# An antibody against a Rib/alpha-like domain

A proline sat exposed on one strand of the target, offering a small nonpolar surface in a neighbourhood of charged side chains. That target was a Rib/alpha-like domain-containing protein from Lactobacillales, and the binder was an antibody Fv. Everything said here about structures and binding was computed rather than measured.

The target sequence: DTYTGTQTEPGKNPSDPTSVTVPKTQADDFTPKGQDVPAKVGGTPKAEDGISNKGDLPSGTTYEWKDEPDTTTPGDKPATVVVTYPDGSKDEVPVTVKVTEPAKEDSVPP

The starting heavy and light chains: VH: QVQLVQSGAEVKKPGSSVKVSCKASGGIDPKALISWVRQAPGQGLEWMGGIVKKYDYTNYAQKFQGRVTITADESTSTAYMELSSLRSEDTAVYYCARGKLPYGASSNGLAVWGQGTLVTVSS VL: AIRMTQSPSSVSASVGDRVTITCRASQGISNYFAWYQQKPGRAPKLLISTGSSLGSGVPSRFSGGGSGRGFTLTISSLQLEDFATYYCQQNFYYPWTFGQGTKVEIK

Numbering runs sequentially along each chain, without an antibody numbering scheme. Antibody residues are labelled heavy or light, and all others belong to the target.

At the start, heavy CDR2 and CDR3 converged on that proline, Pro94, while light CDR3 lay along the neighbouring stretch from Thr73 to Pro78. Each mutant was built on, and compared with, the best design so far.

## Light CDR3 and the heavy-chain tyrosines

Aspartate in place of light Tyr93 was predicted to be beneficial. The tyrosine had hydrogen-bonded to Thr73 and rested against Gly75 and Lys77, whereas the aspartate touched Lys77 and formed a salt bridge with it. Pairing the charges may have helped, as may shedding the bulky ring. The substitution was carried forward.

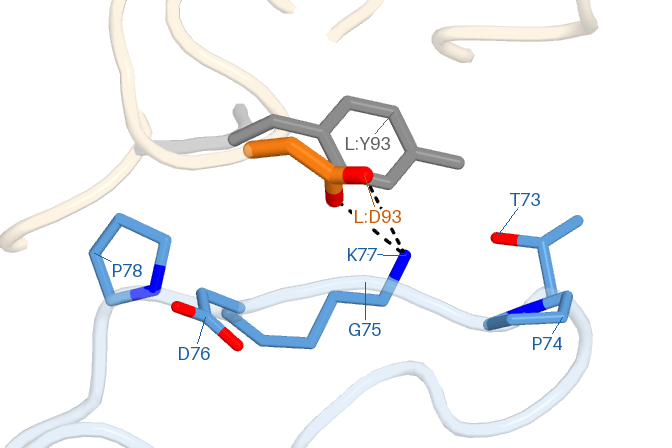
Aspartate in place of light Tyr93 near target Thr73 and Lys77, with the old side chain gray, the new one orange and target residues blue. Only one of the repeated predictions is pictured each time, with dashes for its possible hydrogen bonds; the description keeps to bonds found in a majority of the models.

Histidine in place of heavy Tyr55, in CDR2, was predicted to be neutral and was not kept. The smaller ring lost the hydrogen bond to Asp91, but still covered Val93 and Pro94, still bonded to the Glu92 backbone, and added a bond to the Pro32 backbone. Apparently another polar ring could do this job.

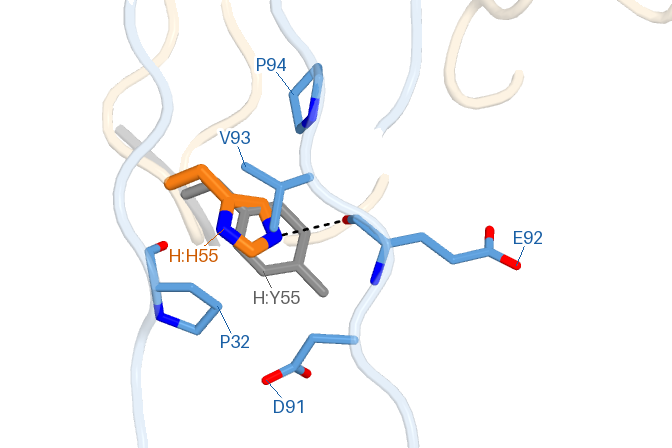
Histidine in place of heavy Tyr55, with target Pro32 and Asp91 through Pro94.

The next mutant had histidine in place of heavy Tyr103, in CDR3, and tyrosine in place of light Asp93. The predicted effect was negative. Histidine hydrogen-bonded to Asp67, which the old ring had simply leaned on, and touched Lys66. The light tyrosine recovered its original contacts at the expense of the salt bridge. Undoing the earlier gain could explain the result, leaving the histidine's contribution unclear.

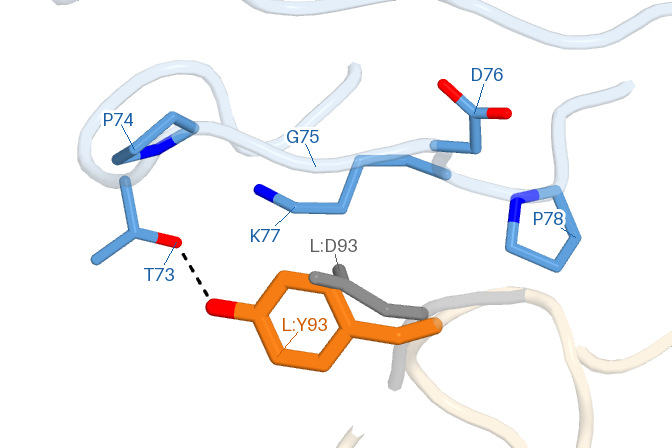
Tyrosine in place of light Asp93, beside target Thr73 through Pro78.

Leucine in place of heavy Tyr57, in CDR2, was strongly disfavored by the calculation. Tyrosine had lain across Pro94 and Val95 and hydrogen-bonded to Thr96. Leucine offers neither a flat ring nor a hydroxyl, but the mutant could not be placed reliably on the target, so that explanation remained an inference.

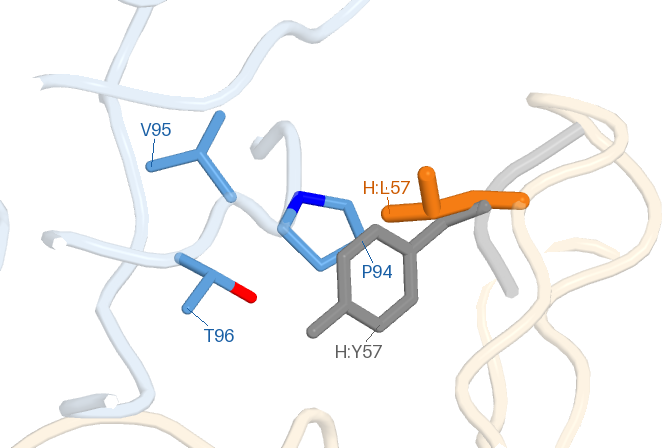
Leucine in place of heavy Tyr57, with target Pro94, Val95 and Thr96.

## The light-chain loops and heavy-chain neighbours

Asparagine in place of light Ser30, together with tryptophan in place of light Tyr94, was predicted to boost binding. In CDR1, serine had made no lasting contact, while the longer asparagine reached Asp70 with a hydrogen bond. In CDR3, tryptophan preserved the backbone-to-backbone bond with Asp76 and the contact with Pro78, and also leaned on Asp76. Elsewhere, heavy Asp56 lost its salt bridge to Lys33 and heavy Asn59 its bond to Thr96. Both substitutions were retained, though this mutant could not separate their effects.

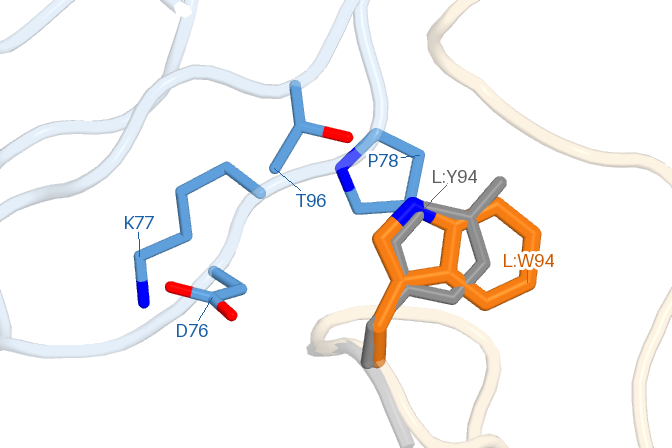
Tryptophan in place of light Tyr94, near target Asp76, Pro78 and Thr96.

With isoleucine in place of light Phe92 and arginine in place of light Asp93, the predicted effect was strongly negative. Phenylalanine had rested on Asp70 and Lys77, but isoleucine only grazed Pro78. Arginine bonded to Thr73 and the Pro74 backbone, yet put a positive charge beside Lys77, where a salt bridge had been. Light Gln27 and light Asn30 also lost hydrogen bonds. Lost packing and charge repulsion were both plausible causes.

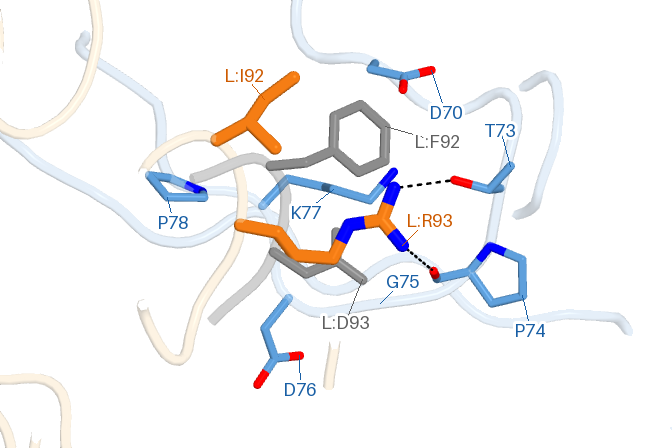
Isoleucine in place of light Phe92 and arginine in place of light Asp93, near target Asp70 and Lys77.

Phenylalanine in place of heavy Tyr55, combined with glycine in place of light Trp94, was predicted to diminish binding sharply. The first removed the hydroxyl from a residue that had bonded to Asp91 and the Glu92 backbone. The second removed the ring over Asp76 and Pro78 and probably loosened the loop. No trustworthy arrangement of the complex emerged, and neither could be singled out.

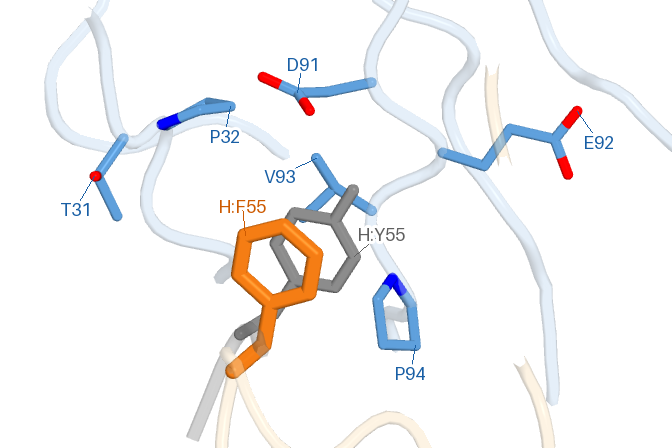
Phenylalanine in place of heavy Tyr55, with target Pro32 and Asp91 through Pro94.

The calculation disfavored methionine in place of heavy Tyr103 paired with tyrosine in place of light Asp93. Methionine took over the old ring's contact with Pro94, and its backbone bonded to Thr80. The light tyrosine again traded the Lys77 salt bridge for contacts with Thr73 and Gly75. Its recurrence cast suspicion on that tyrosine without clearing the methionine.

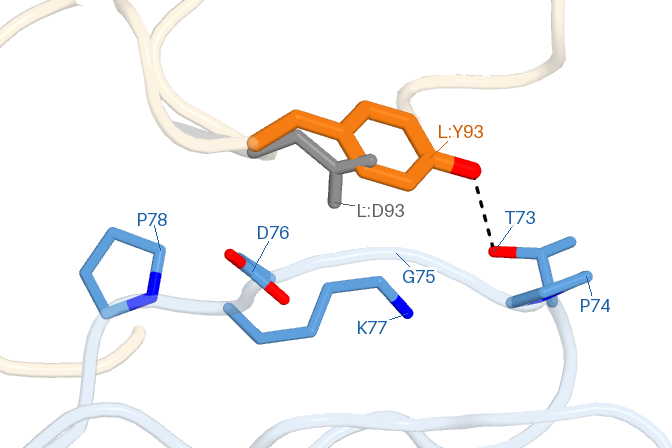
Tyrosine in place of light Asp93, near target Thr73, Gly75 and Lys77.

Isoleucine in place of heavy Tyr57 was predicted to be highly deleterious. It scarcely reached Pro94, and the tyrosine's contacts with Val95 and Thr96 were gone. Light Trp94 picked up Thr96, evidently without compensating. As with leucine, hydrophobicity alone seemed insufficient.

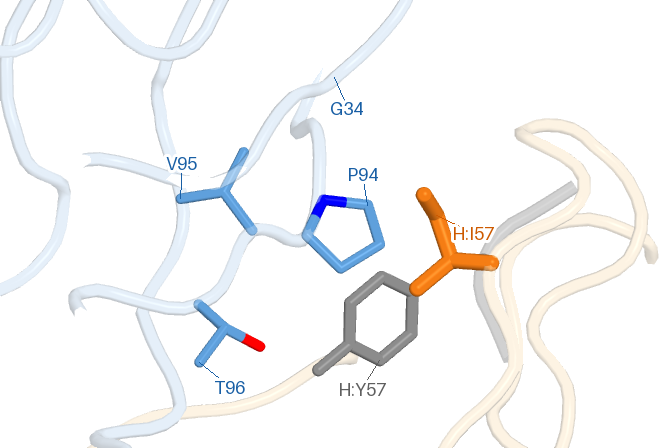
Isoleucine in place of heavy Tyr57, facing target Pro94, Val95 and Thr96.

## Heavy CDR3

Proline in place of heavy Lys100 left predicted binding about unchanged. Neither residue held a steady contact with the target. The loop's other contacts shifted, with heavy Leu101 taking over from heavy Tyr103 on Pro94, but without evident net benefit. Lysine stayed.

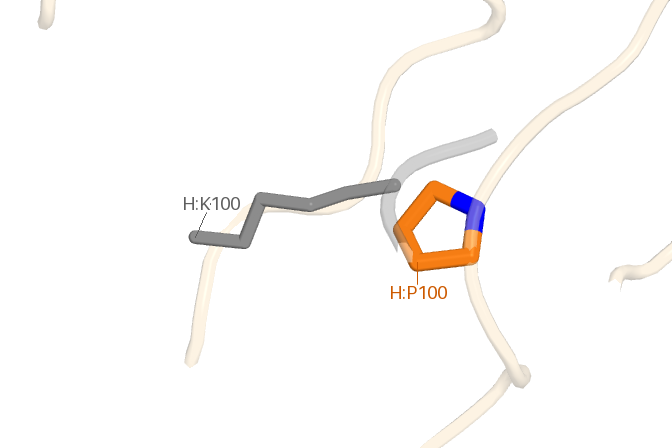
Proline in place of heavy Lys100, with no target residue close enough to be drawn.

Another mutant combined isoleucine in place of heavy Leu101, glycine in place of heavy Tyr103 and proline in place of heavy Ala105. It was favored by the calculation. Isoleucine settled against Glu92 and Pro94, where leucine had held no steady contact. Glycine gave up the ring's contact with Pro94, and proline only brushed Asp67, on which alanine had rested. Meanwhile, the backbone of heavy Pro102 gained a hydrogen bond to Thr80. The loop may have fitted better as a whole, and all three substitutions entered the best design so far.

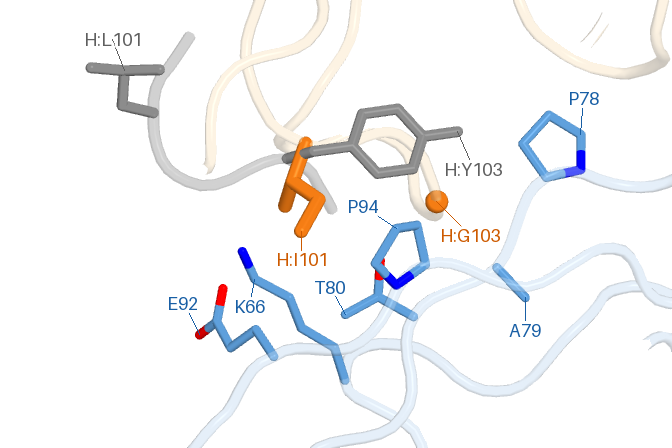
Isoleucine in place of heavy Leu101 and glycine in place of heavy Tyr103, with the old binder laid onto the new pose near target Thr80, Glu92 and Pro94.

Glycine in place of heavy Ile101, along with phenylalanine in place of light Trp94, was predicted to be deleterious. Glycine let go of Glu92 and Pro94, and the bond from heavy Pro102 to Thr80 disappeared. Phenylalanine kept the backbone bond to Asp76 and still covered Pro78, but no longer leaned on Asp76. The heavy-chain loss looked larger, although either could have mattered.

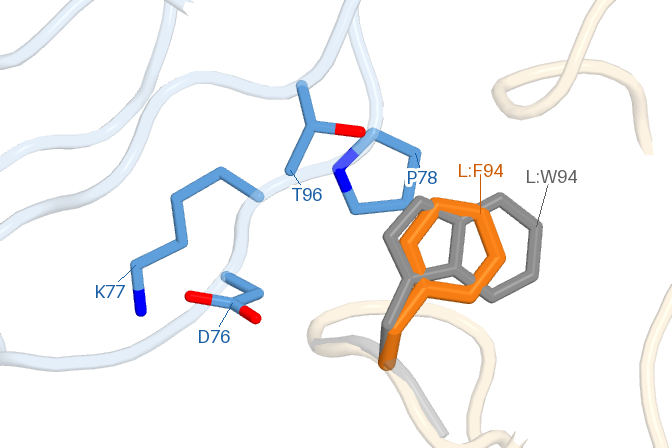
Phenylalanine in place of light Trp94, near target Asp76 and Pro78.

## Along the target's strands

For tyrosine in place of heavy Lys54, in CDR2, the predicted effect was negligible. The salt bridge to Asp91 gave way to glancing contacts with Ala27 and Thr31, suggesting that this charge pair contributed little. The substitution was not adopted.

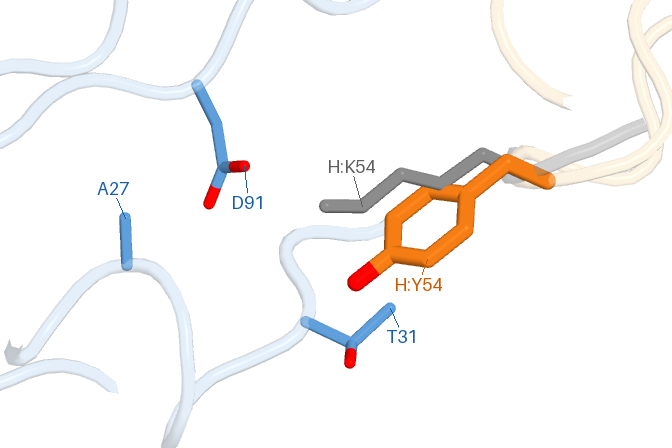
Tyrosine in place of heavy Lys54, with target Ala27, Thr31 and Asp91.

Valine in place of heavy Tyr57, alanine in place of heavy Ile101 and tyrosine in place of light Gln27 together had a strongly negative predicted effect. Two side chains on Pro94 shrank, and the CDR1 glutamine that had bonded to Thr73 was replaced. The modelled complex was too uncertain to reveal new contacts. Earlier results made heavy position 57 a suspect, but it was not isolated here.

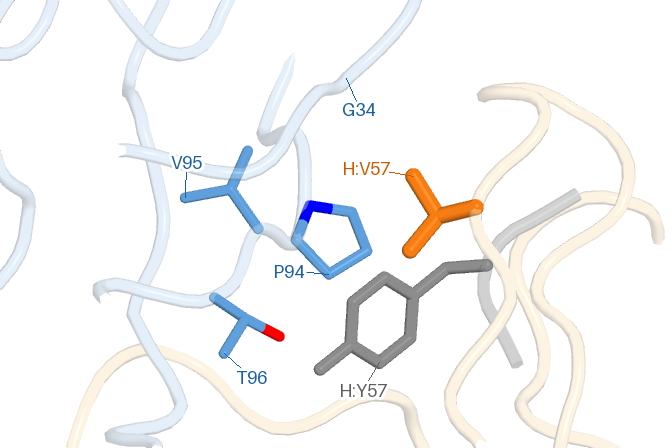
Valine in place of heavy Tyr57, near target Pro94, Val95 and Thr96.

Glutamate in place of heavy Ile101 was predicted to diminish binding. It formed a salt bridge with Lys66, but abandoned isoleucine's packing on Glu92 and Pro94 and brought a like charge close to Glu92. Heavy Pro102 again lost its bond to Thr80. This spot appeared to suit a nonpolar side chain better than an acid.

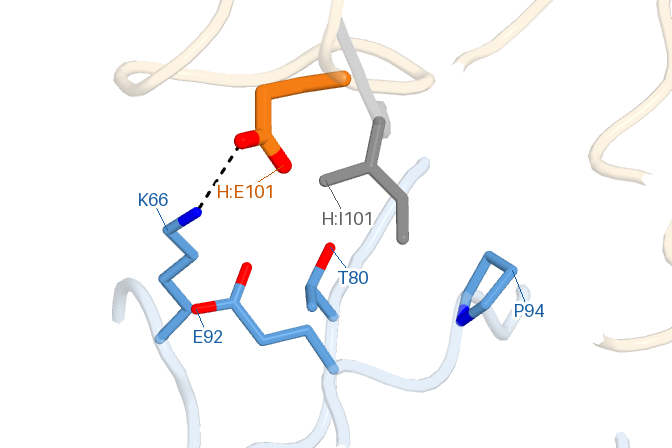
Glutamate in place of heavy Ile101, among target Lys66, Thr80, Glu92 and Pro94.

Tyrosine in place of light Trp94 restored the starting residue and was predicted to be neutral, so tryptophan stayed. Tyrosine maintained the contacts with Asp76 and Pro78 and also touched Thr96. This hinted that light Asn30 had supplied the earlier gain, although heavy CDR3 had changed in between.

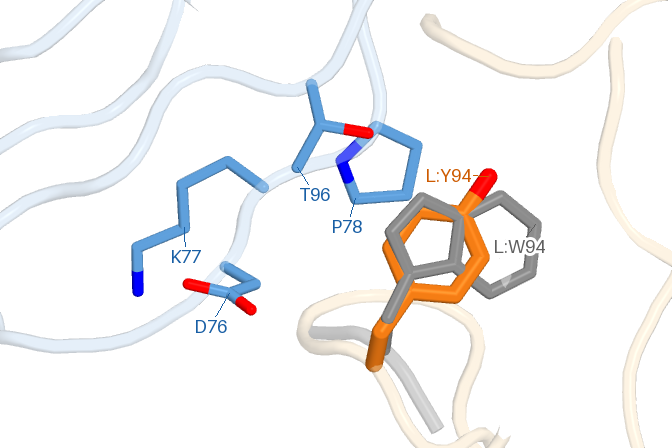
Tyrosine in place of light Trp94, with target Asp76, Pro78 and Thr96.

Leucine in place of light Asp93 made no appreciable difference to predicted binding and was set aside. It lay against Gly75 and Lys77 without a salt bridge, and light Gln27 lost touch with Thr73. The charge pair was therefore apparently optional: a nonpolar side chain smaller than tyrosine could serve too.

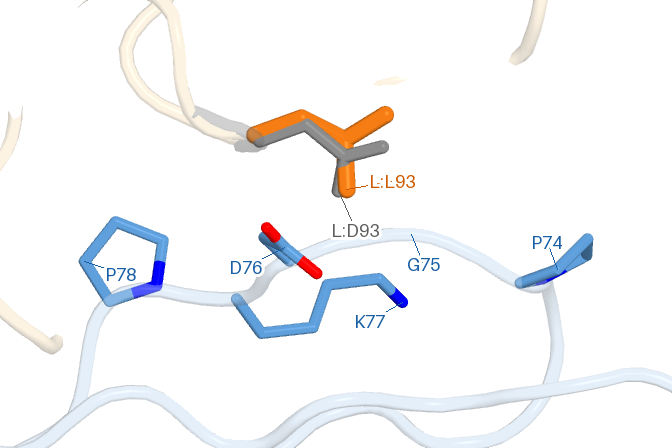
Leucine in place of light Asp93, beside target Gly75 and Lys77.

Histidine in place of heavy Tyr57, with asparagine in place of heavy Gly104, was strongly disfavored by the calculation. Histidine still covered Pro94 and Val95, but bonded to the Pro94 backbone instead of Thr96. Asparagine touched Lys66, whereas glycine had skimmed Asp67. The shorter ring or a loss of CDR3 flexibility might have been responsible, but the contacts did not settle it.

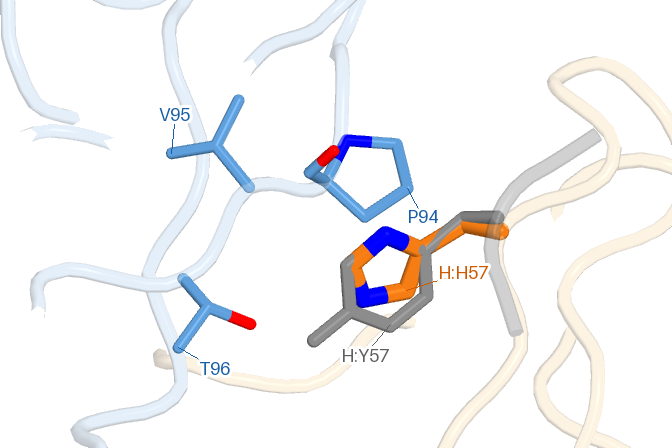
Histidine in place of heavy Tyr57, with target Pro94, Val95 and Thr96.

## The assembled interface

The best design overall carried heavy Ile101, Gly103 and Pro105 with light Asn30, Asp93 and Trp94. It was predicted to bind far better than the starting antibody, and its interface was modelled with confidence.

Its sequences: VH: QVQLVQSGAEVKKPGSSVKVSCKASGGIDPKALISWVRQAPGQGLEWMGGIVKKYDYTNYAQKFQGRVTITADESTSTAYMELSSLRSEDTAVYYCARGKIPGGPSSNGLAVWGQGTLVTVSS VL: AIRMTQSPSSVSASVGDRVTITCRASQGINNYFAWYQQKPGRAPKLLISTGSSLGSGVPSRFSGGGSGRGFTLTISSLQLEDFATYYCQQNFDWPWTFGQGTKVEIK

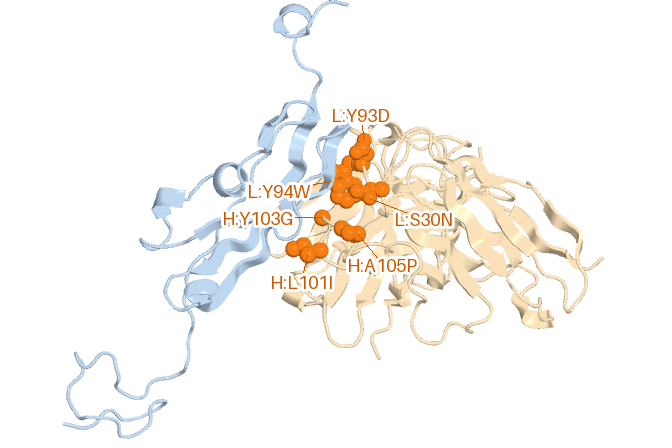
The whole final complex, with the target pale blue, the binder pale orange and side chains that differ from the start as orange spheres.

## What the target wants from a binder

The predictions favored surrounding Pro94 with rings and nonpolar side chains. The clearest preference was for tyrosine at heavy 57, spanning Pro94 and Val95 and bonding to Thr96. Heavy 55 suited a polar ring, either tyrosine or histidine. Heavy 101 suited isoleucine against Glu92 and Pro94, in a loop that let heavy Pro102 bond to Thr80.

On the light side, they favored tyrosine or tryptophan at 94, covering Pro78 while the backbone paired with Asp76, and aspartate or leucine at 93 beside Lys77. Light Phe92 and light Asn30 engaged Asp70, though neither was tested alone. Heavy positions 54 and 100 each tolerated a change.

The predictions argued against aliphatic residues at heavy 57, an acid at heavy 101 and tyrosine at light 93. Less certainly, because other substitutions came with them, they discouraged a positive charge beside Lys77 and glycine at heavy 101 or light 94.